Designing an antibody against a hemerythrin-like domain

A helical protein surface that mixes acidic, basic and nonpolar side chains poses an awkward chemical problem: a binder has to displace water from it without leaving buried charges unpaired. Our target, a hemerythrin-like domain-containing protein from Hyphomonadaceae, offered such a surface.

The target sequence was: MIALLETLELEHVAILNTLKAARMAGVHTEAGRELLVNARALIMEHLRKEDEFVYTRMHDDPEAGAVSDQFCDEMRGLAPVLNTFFDKYETSEHASEFSGELGRLLGILQKRITREEFLLYPTVRKAQTAA

The starting antibody Fv was: VH: EVQLQQSGPELVQPGASVKISCKTSGYTFTSLGIHWVKQSHGKSLEWIGGIDPLRDSASYKQSFKDKATLTVDKSSSTAYMELNSLTSEDSAVYYCATPSFDYWGQGTLVTVSA VL: DILLTQSPAILSVSPGERVSFSCRASQSVMESLHWFQQRINGSPRLLIEYADILASGIPSRFSGSGSGTDFTLTINSVESEDIADYYCQQNLKYPYTFGSGTKLEIK

Co-folded model of the target and the binder:
């Protein structure tokens, strides 16, 4: 668990940096679209790891379960928003809207990442050391 | 487009139960979380609870634990809230919403009359 | 439970004026504070997510600021369609809670 949380924190950096690079390149370029596809893959794998190895394992924990369940519920609301965004912008058809909408998504992702690293992950770490 | 369509208004007597539906459309299959909110006339919004259909589990505000029961039917993409042992204090508009509260149902008026 | 206190209860302004809504939390909610508009006979409408992120489709005259316990919603130049009740809401911890609301009236 502790090593997993450290990996998840590194993935947060990679996700944000890849999305920022995609924003700079723009979806009017092939490089920008490739960066967006790569970011999508990073995010989806990251969410899968959280679901499988954090949320599922913490669900029944007396200290971390309630916090973990709340984050899992919020992820379920976020996942469709992410998929809709990626489906729309993995082509050049909507290039003029891309930078603004990605800026909004980056803001939301940064705030969620801060909550995970400041609230969720410390709660999970505490539950692991208390056992 | 995401849409949440709620069942119509209910006029019921004290002590009865009602079951409100919230049918969801225009989203991916895995996006099934639903939250419920109460708004009494002239008053603020009050969170009742939320349900995670993948774990088949619900979280409730403590004051609603014995009042409300949240369920989902995944095959019809419909969430339900049952309110039991109704009193005049349960008269309100009830909303369903997505977990991020970016989409809301149109509201269901429940009127409990003597 | 995290109490959200909104002030004032009623704001009455002329079109084109700048208006600010206050929300104070009884304990830190970090940036997990959101703003909603509710017009008469309407459902709540998300305006601001996470203190300062403008929701999709919301006019740029709306903005939010704050963190921790003190939060502000601002309308730079009020328009007649902004007549509504405004609520803050926190989702840092269950139970989620809403403020008591501020009614905006346009002269």
């Amino acid at each position: 668990m502790i090593a997993l949380l450290e990996t998840l924190e590194l993935e947060h950096v990679a996700i944000l940096n890849t999305l920022k690079a995609a924003r700079m390149a723009g979806v009017h370029t092939e490089a920008g679209r490739e960066l967006l596809v790569n970011a999508r893959a990073l995010i989806m794998e990251h969410l899968r790891k959280e679901d499988e190895f954090v949320y599922t394992r913490m669900h029944d924990d007396p200290e971390a379960g309630a916090v973990s369940d709340q984050f899992c519920d919020e992820m379920r609301g976020l996942a469709p928003v992410l998929n809709t965004f990626f489906d729309k912008y993995e082509t050049s058809e909507h290039a003029s809207e891309f930078s603004g909408e990605l800026g909004r998504l980056l803001g939301i992702l940064q705030k969620r990442i801060t909550r995970e690293e400041f609230l969720l992950y410390p709660t999970v770490r505490k539950a692991q050391t208390a056992a | 487009e995401v849409q949440l369509q709620q069942s119509g208004p209910e006029l019921v007597q004290p002590g009865a139960s009602v079951k409100i539906s919230c049918k969801t459309s225009g989203y991916t299959f895995t996006s099934l979380g639903i939250h419920w909110v109460k708004q009494s006339h002239g008053k603020s919004l009050e969170w009742i609870g939320g349900i995670d259909p993948l774990r088949d589990s619900a979280s409730y505000k403590q004051s609603f634990k014995d009042k409300a029961t949240l369920t989902v039917d995944k095959s019809s993409s419909t969430a339900y809230m049952e309110l039991n042992s109704l009193t005049s204090e349960d008269s309100a508009v009830y909303y369903c919403a997505t977990p991020s509260f970016d989409y809301w149902g149109q509201g269901t008026l429940v009127t409990v009359s003597a | 439970d995290i109490l959200l206190t909104q002030s004032p209860a009623i704001l009455s302004v002329s079109p084109g004026e700048r208006v600010s809504f206050s929300c104070r939390a009884s304990q830190s909610v970090m940036e997990s504070l959101h703003w909603f508009q509710q017009r008469i006979n309407g459902s709540p409408r998300l305006l601001i997510e996470y203190a300062d992120i403008l929701a999709s489709g919301i006019p740029s005259r709306f903005s939010g600021s704050g963190s921790g316990t003190d939060f502000t919603l601002t309308i730079n130049s009020v328009e007649s369609e902004d007549i509504a009740d405004y609520y803050c809401q926190q989702n840092l911890k269950y139970p989620y809670t809403f403020g008591s609301g501020t009614k905006l009236e346009i002269k």

Structures and outcomes alike were computed rather than measured, with binding changes reflecting how a structure prediction model rated each variant's interface. Antibody residues carry H: or L: for the heavy or light chain, target residues have no prefix, and numbering runs sequentially along each chain.

1. We began with H:G33→F in CDR-H1, which was predicted to bind far better. The starting antibody could not be placed reliably on the target, but now the phenylalanine lay against C72, D73 and R76. A ring where glycine had offered no side chain plausibly supplied an anchor. This variant became the running best.

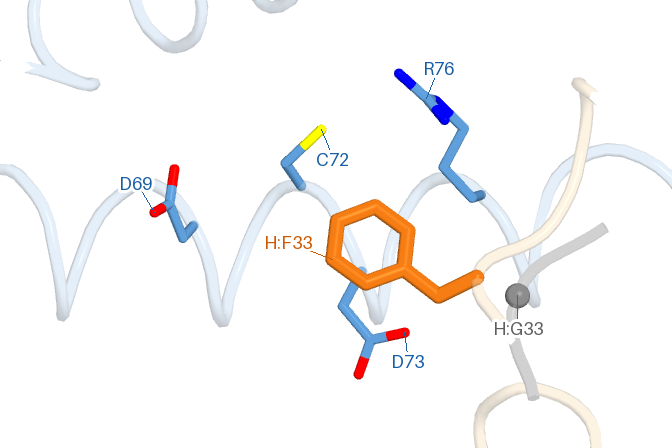
H:G33→F is shown beside D69, C72, D73 and R76, with old side chains gray, new ones orange and target residues blue in all close-ups. In every panel, a dashed line is a polar contact in that particular model; the description keeps to bonds found in a majority of the models.

2. In CDR-L2, L:I53→R was predicted to be severely damaging. The isoleucine had nestled among R104, G107, I108 and K111, and with arginine the model found no dependable arrangement. A positive charge probably suited neither the nonpolar patch nor its basic neighbors, so the isoleucine stayed.

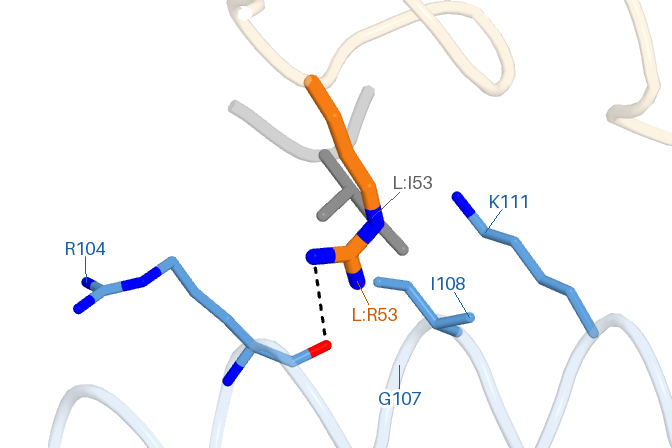
L:I53→R is shown with target residues R104, G107, I108 and K111.

3. Back in CDR-H1, H:F33→E was predicted to bind far worse. Without the ring against C72, D73 and R76, the antibody's placement again became uncertain. Glutamate presumably offered less packing surface and brought a negative charge near D73.

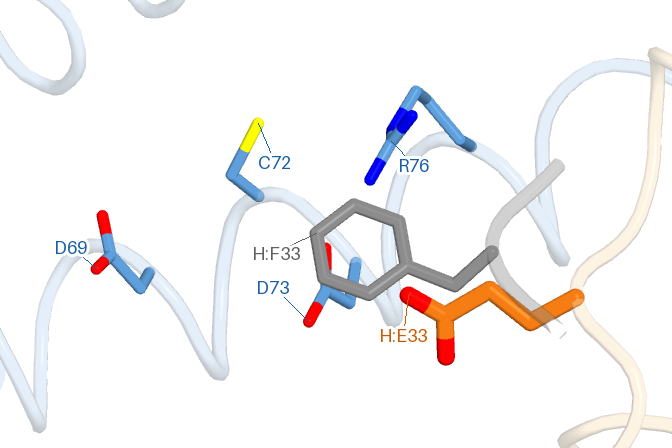
H:F33→E appears beside target residues D69, C72, D73 and R76.

4. The CDR-L1 substitution L:M30→R was predicted to be tolerated, leaving binding about the same. Methionine had rested on R115, whereas arginine rested on F118. One contact apparently made up for the other, and the running best stood.

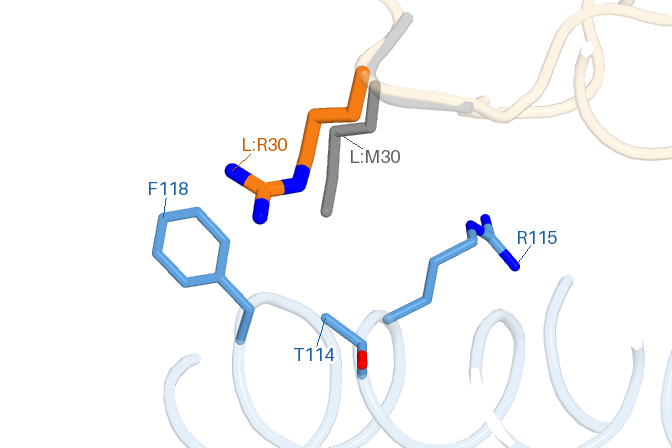
L:M30→R is drawn with target residues T114, R115 and F118.

5. Removing a hydroxyl in CDR-L2 with L:Y50→F made little difference to predicted binding. The hydrogen bond to E74 disappeared, as did the contact between H:F33 and C72, but the packing and backbone hydrogen bond with K111 survived. The hydroxyl seemed dispensable here, though the substitution was not adopted.

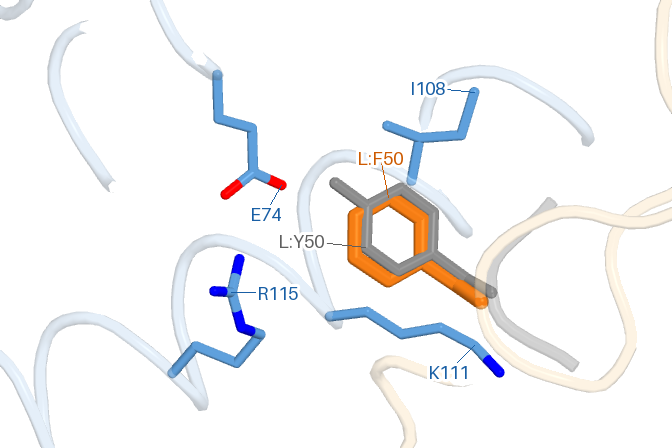
L:Y50→F is shown among target residues E74, I108, K111 and R115.

6. Then came L:D52→Y + L:Y94→R, in CDR-L2 and CDR-L3, a pair predicted to be very damaging. The aspartate had formed a salt bridge with K111, while the tyrosine had lain against Q70 and made a backbone hydrogen bond to it. No convincing complex emerged, and either substitution, or both, could have been responsible.

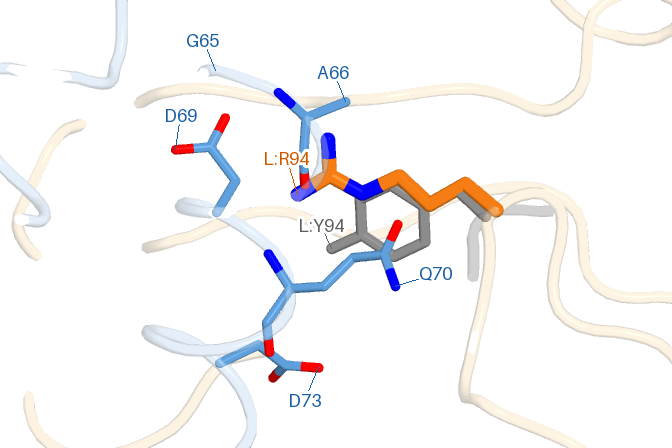
L:Y94→R is shown near G65, A66, D69, Q70 and D73, with the variant laid onto the earlier design's pose.

7. The variant H:S59→P + L:Y94→S, in CDR-H2 and CDR-L3, was predicted to bind much worse. H:S59 had only grazed D69, whereas L:Y94 had engaged Q70, and the new antibody could not be positioned with confidence. Both paired variants had removed L:Y94, which suggested that it mattered, although proline might also have distorted its own loop.

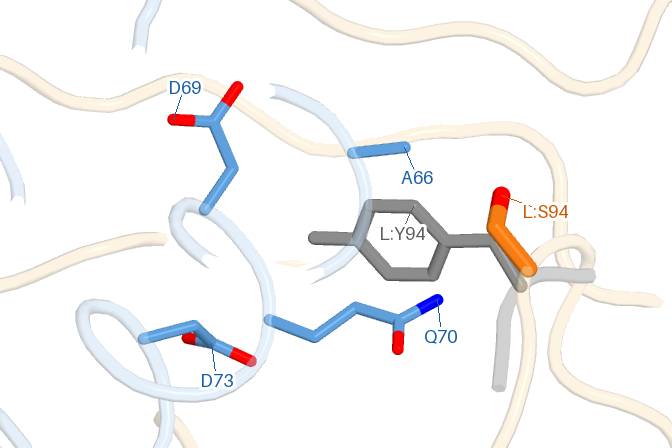
L:Y94→S appears with target residues A66, D69, Q70 and D73.

8. In CDR-H2, H:L54→Q was predicted to be tolerated, with no clear gain. Leucine had leaned on R76, and glutamine kept that contact while adding a hydrogen bond. The bond may only have repaid the cost of taking the amide out of water. The running best kept its leucine.

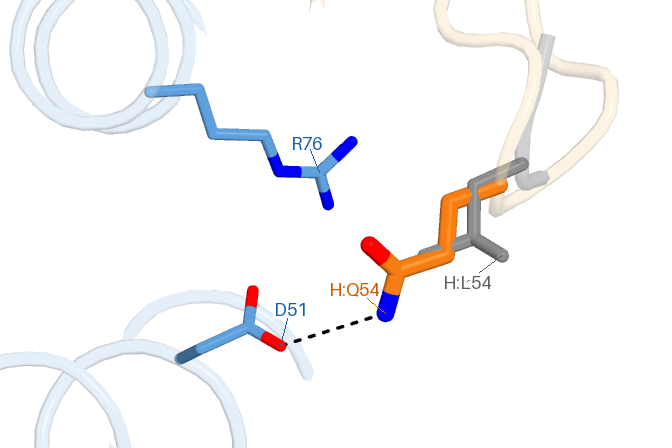
H:L54→Q is drawn beside target residues D51 and R76.

9. Together, H:F29→Y + H:S100→Q, in CDR-H1 and CDR-H3, were predicted to be advantageous. Neither original residue had touched the target consistently. The tyrosine now hydrogen-bonded to R40 and D87 and lay across P80, N83, T84 and D87, while the glutamine brushed E74, G77, L78 and V81. Elsewhere, H:R55 switched its salt bridge from D51 to D69, H:D52 settled against R76 near D73, H:F33 left C72, and H:H35 lost its hydrogen bond to D73. The tyrosine looked the likelier contributor, but neither substitution was tested alone. Both entered the running best.

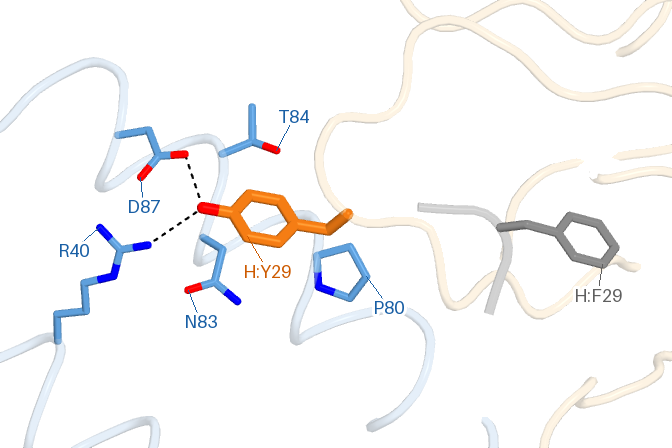
H:F29→Y is shown with R40, P80, N83, T84 and D87, with the old binder laid onto the new pose.

10. With H:D52→Y in CDR-H2, the antibody was predicted to bind worse. The aspartate had sat near the like-charged D73, but it had also lain against R76 and formed a salt bridge with it. Tyrosine packed against D73 instead, and H:F33 lost its own contact there. Relieving the repulsion apparently did not cover these losses, so the aspartate remained.

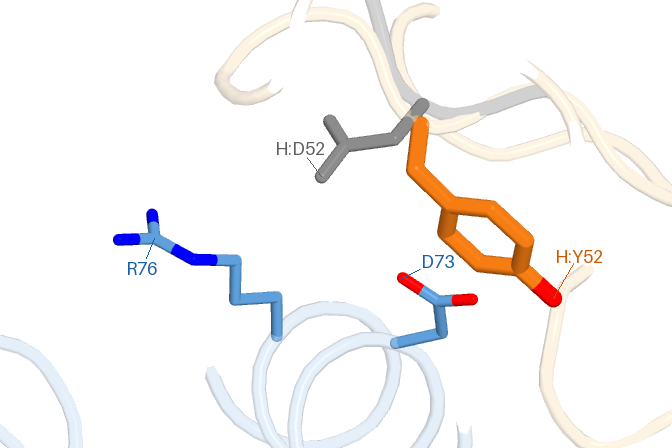
H:D52→Y appears beside target residues D73 and R76.

11. Returning to CDR-L1, L:M30→F was predicted to bind better. By now the methionine only skimmed T114 and F118, whereas phenylalanine sat against R115 and L119. L:Y50 gained a hydrogen bond to E74 but stopped packing against K111, H:D52 stopped packing against R76, and L:N91 lost a backbone hydrogen bond to R115. The rigid ring probably fitted the leucine and the arginine's hydrocarbon stem well. This became the running best.

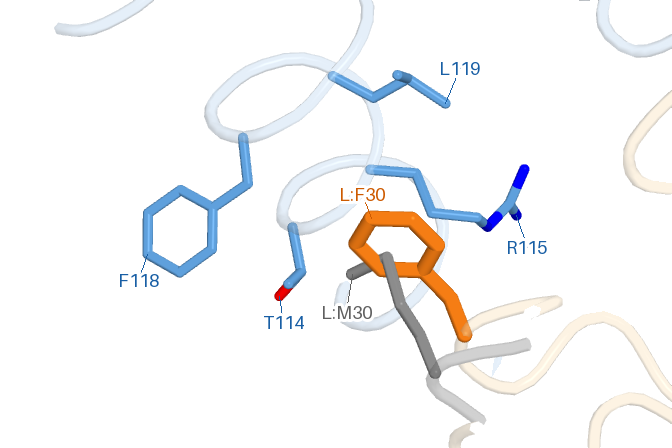
L:M30→F is drawn with target residues T114, R115, F118 and L119.

12. Enlarging a CDR-H1 ring with H:F33→W was predicted to be damaging. Tryptophan met D73 and R76 just as phenylalanine had, while H:R55 lost contact with C72 and L:E49 gained contact with I108. These shifts did not clearly explain the decline, and phenylalanine was retained.

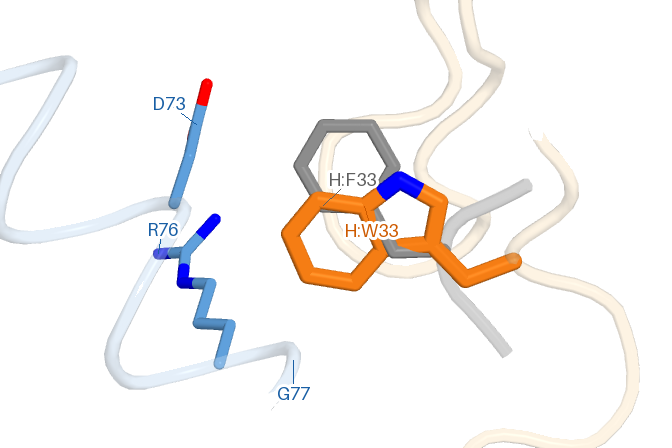
H:F33→W is shown beside target residues D73, R76 and G77.

13. For L:A55→Q in CDR-L2, predicted binding was far worse. Alanine had made no lasting contact, and glutamine scarcely reached R104. Elsewhere, L:S56 gained a hydrogen bond to E101, L:L92 gained a backbone hydrogen bond to Q70, and L:Y50 traded its bond to E74 for packing against K111. However, L:F30 came away from both R115 and L119, so a wider shift of the light chain may have done the harm. Alanine stayed.

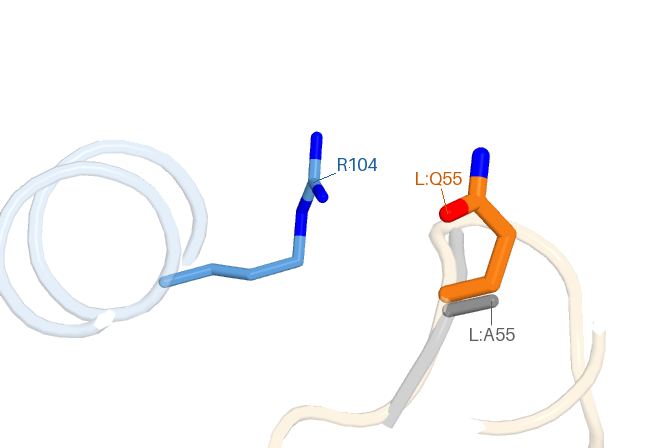
L:A55→Q appears with target residue R104.

14. The combination H:L54→E + L:N91→Q, in CDR-H2 and CDR-L3, was predicted to be tolerated, binding much like the running best. Glutamate only brushed R76, where leucine had packed, while glutamine turned a glancing contact with Q70 into a backbone hydrogen bond. Packing was also gained between H:D52 and R76, L:F30 and F118, and L:Y50 and K111. The effects seemed to cancel, and the pair was not kept.

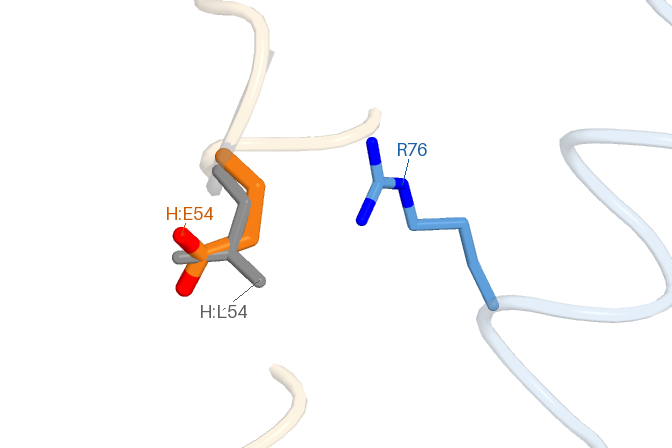
H:L54→E is drawn beside target residue R76.

15. On its own, L:N91→Q was predicted to bind worse. Like the asparagine, glutamine merely grazed Q70, and L:F30 lost contact with L119 while L:Y50 gained packing against K111. Loosening L:F30 may have been the cost, and H:L54→E had apparently compensated in the paired variant. The running best was unchanged.

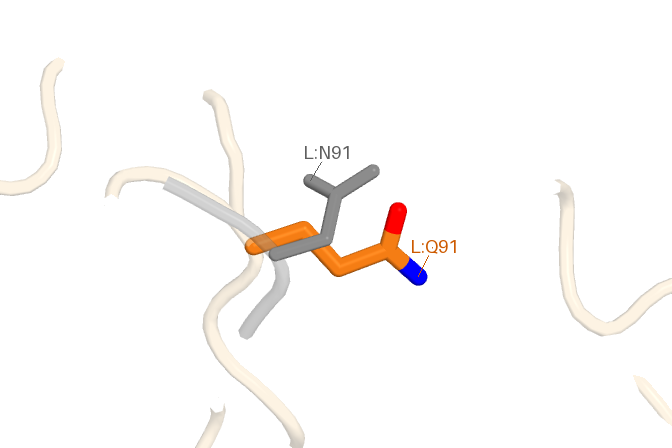
L:N91→Q is shown with no target residue close enough to be drawn.

The overall best was therefore variant 11, carrying H:F29→Y + H:G33→F + H:S100→Q + L:M30→F. It had a confidently modelled interface and was predicted to bind far better than the start.

Its sequence was: VH: EVQLQQSGPELVQPGASVKISCKTSGYTYTSLFIHWVKQSHGKSLEWIGGIDPLRDSASYKQSFKDKATLTVDKSSSTAYMELNSLTSEDSAVYYCATPQFDYWGQGTLVTVSA VL: DILLTQSPAILSVSPGERVSFSCRASQSVFESLHWFQQRINGSPRLLIEYADILASGIPSRFSGSGSGTDFTLTINSVESEDIADYYCQQNLKYPYTFGSGTKLEIK

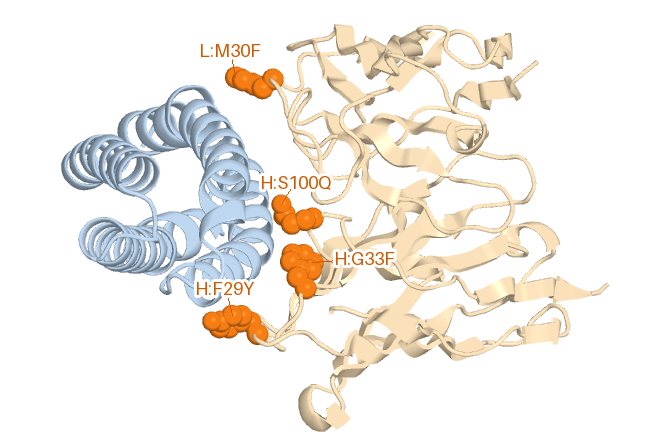
The whole final complex is shown with the target pale blue, the binder pale orange and the side chains that differ from the start as orange spheres.

So what did this target want? The predictions favored aromatic rings at separate patches: H:F33 against D73 and R76, L:F30 against R115 and L119, and probably H:Y29, tested only alongside H:Q100, hydrogen-bonding to R40 and D87. They also favored nonpolar L:I53 beside I108 and acidic H:D52 facing R76. Salt bridges from H:R55 to D69 and D73, L:E49 to R104 and L:D52 to K111 accompanied these in the model, as did L:Y94 against Q70 and D73, though their individual worth was not isolated.

The predictions argued against arginine at L:53, glycine, glutamate or tryptophan at H:33, tyrosine at H:52, and glutamine introduced alone at L:55 or L:91. Adding or removing a single hydrogen bond, at H:54 or L:50, changed little. Above all, they favored well-fitted packing that left the neighboring anchors in place.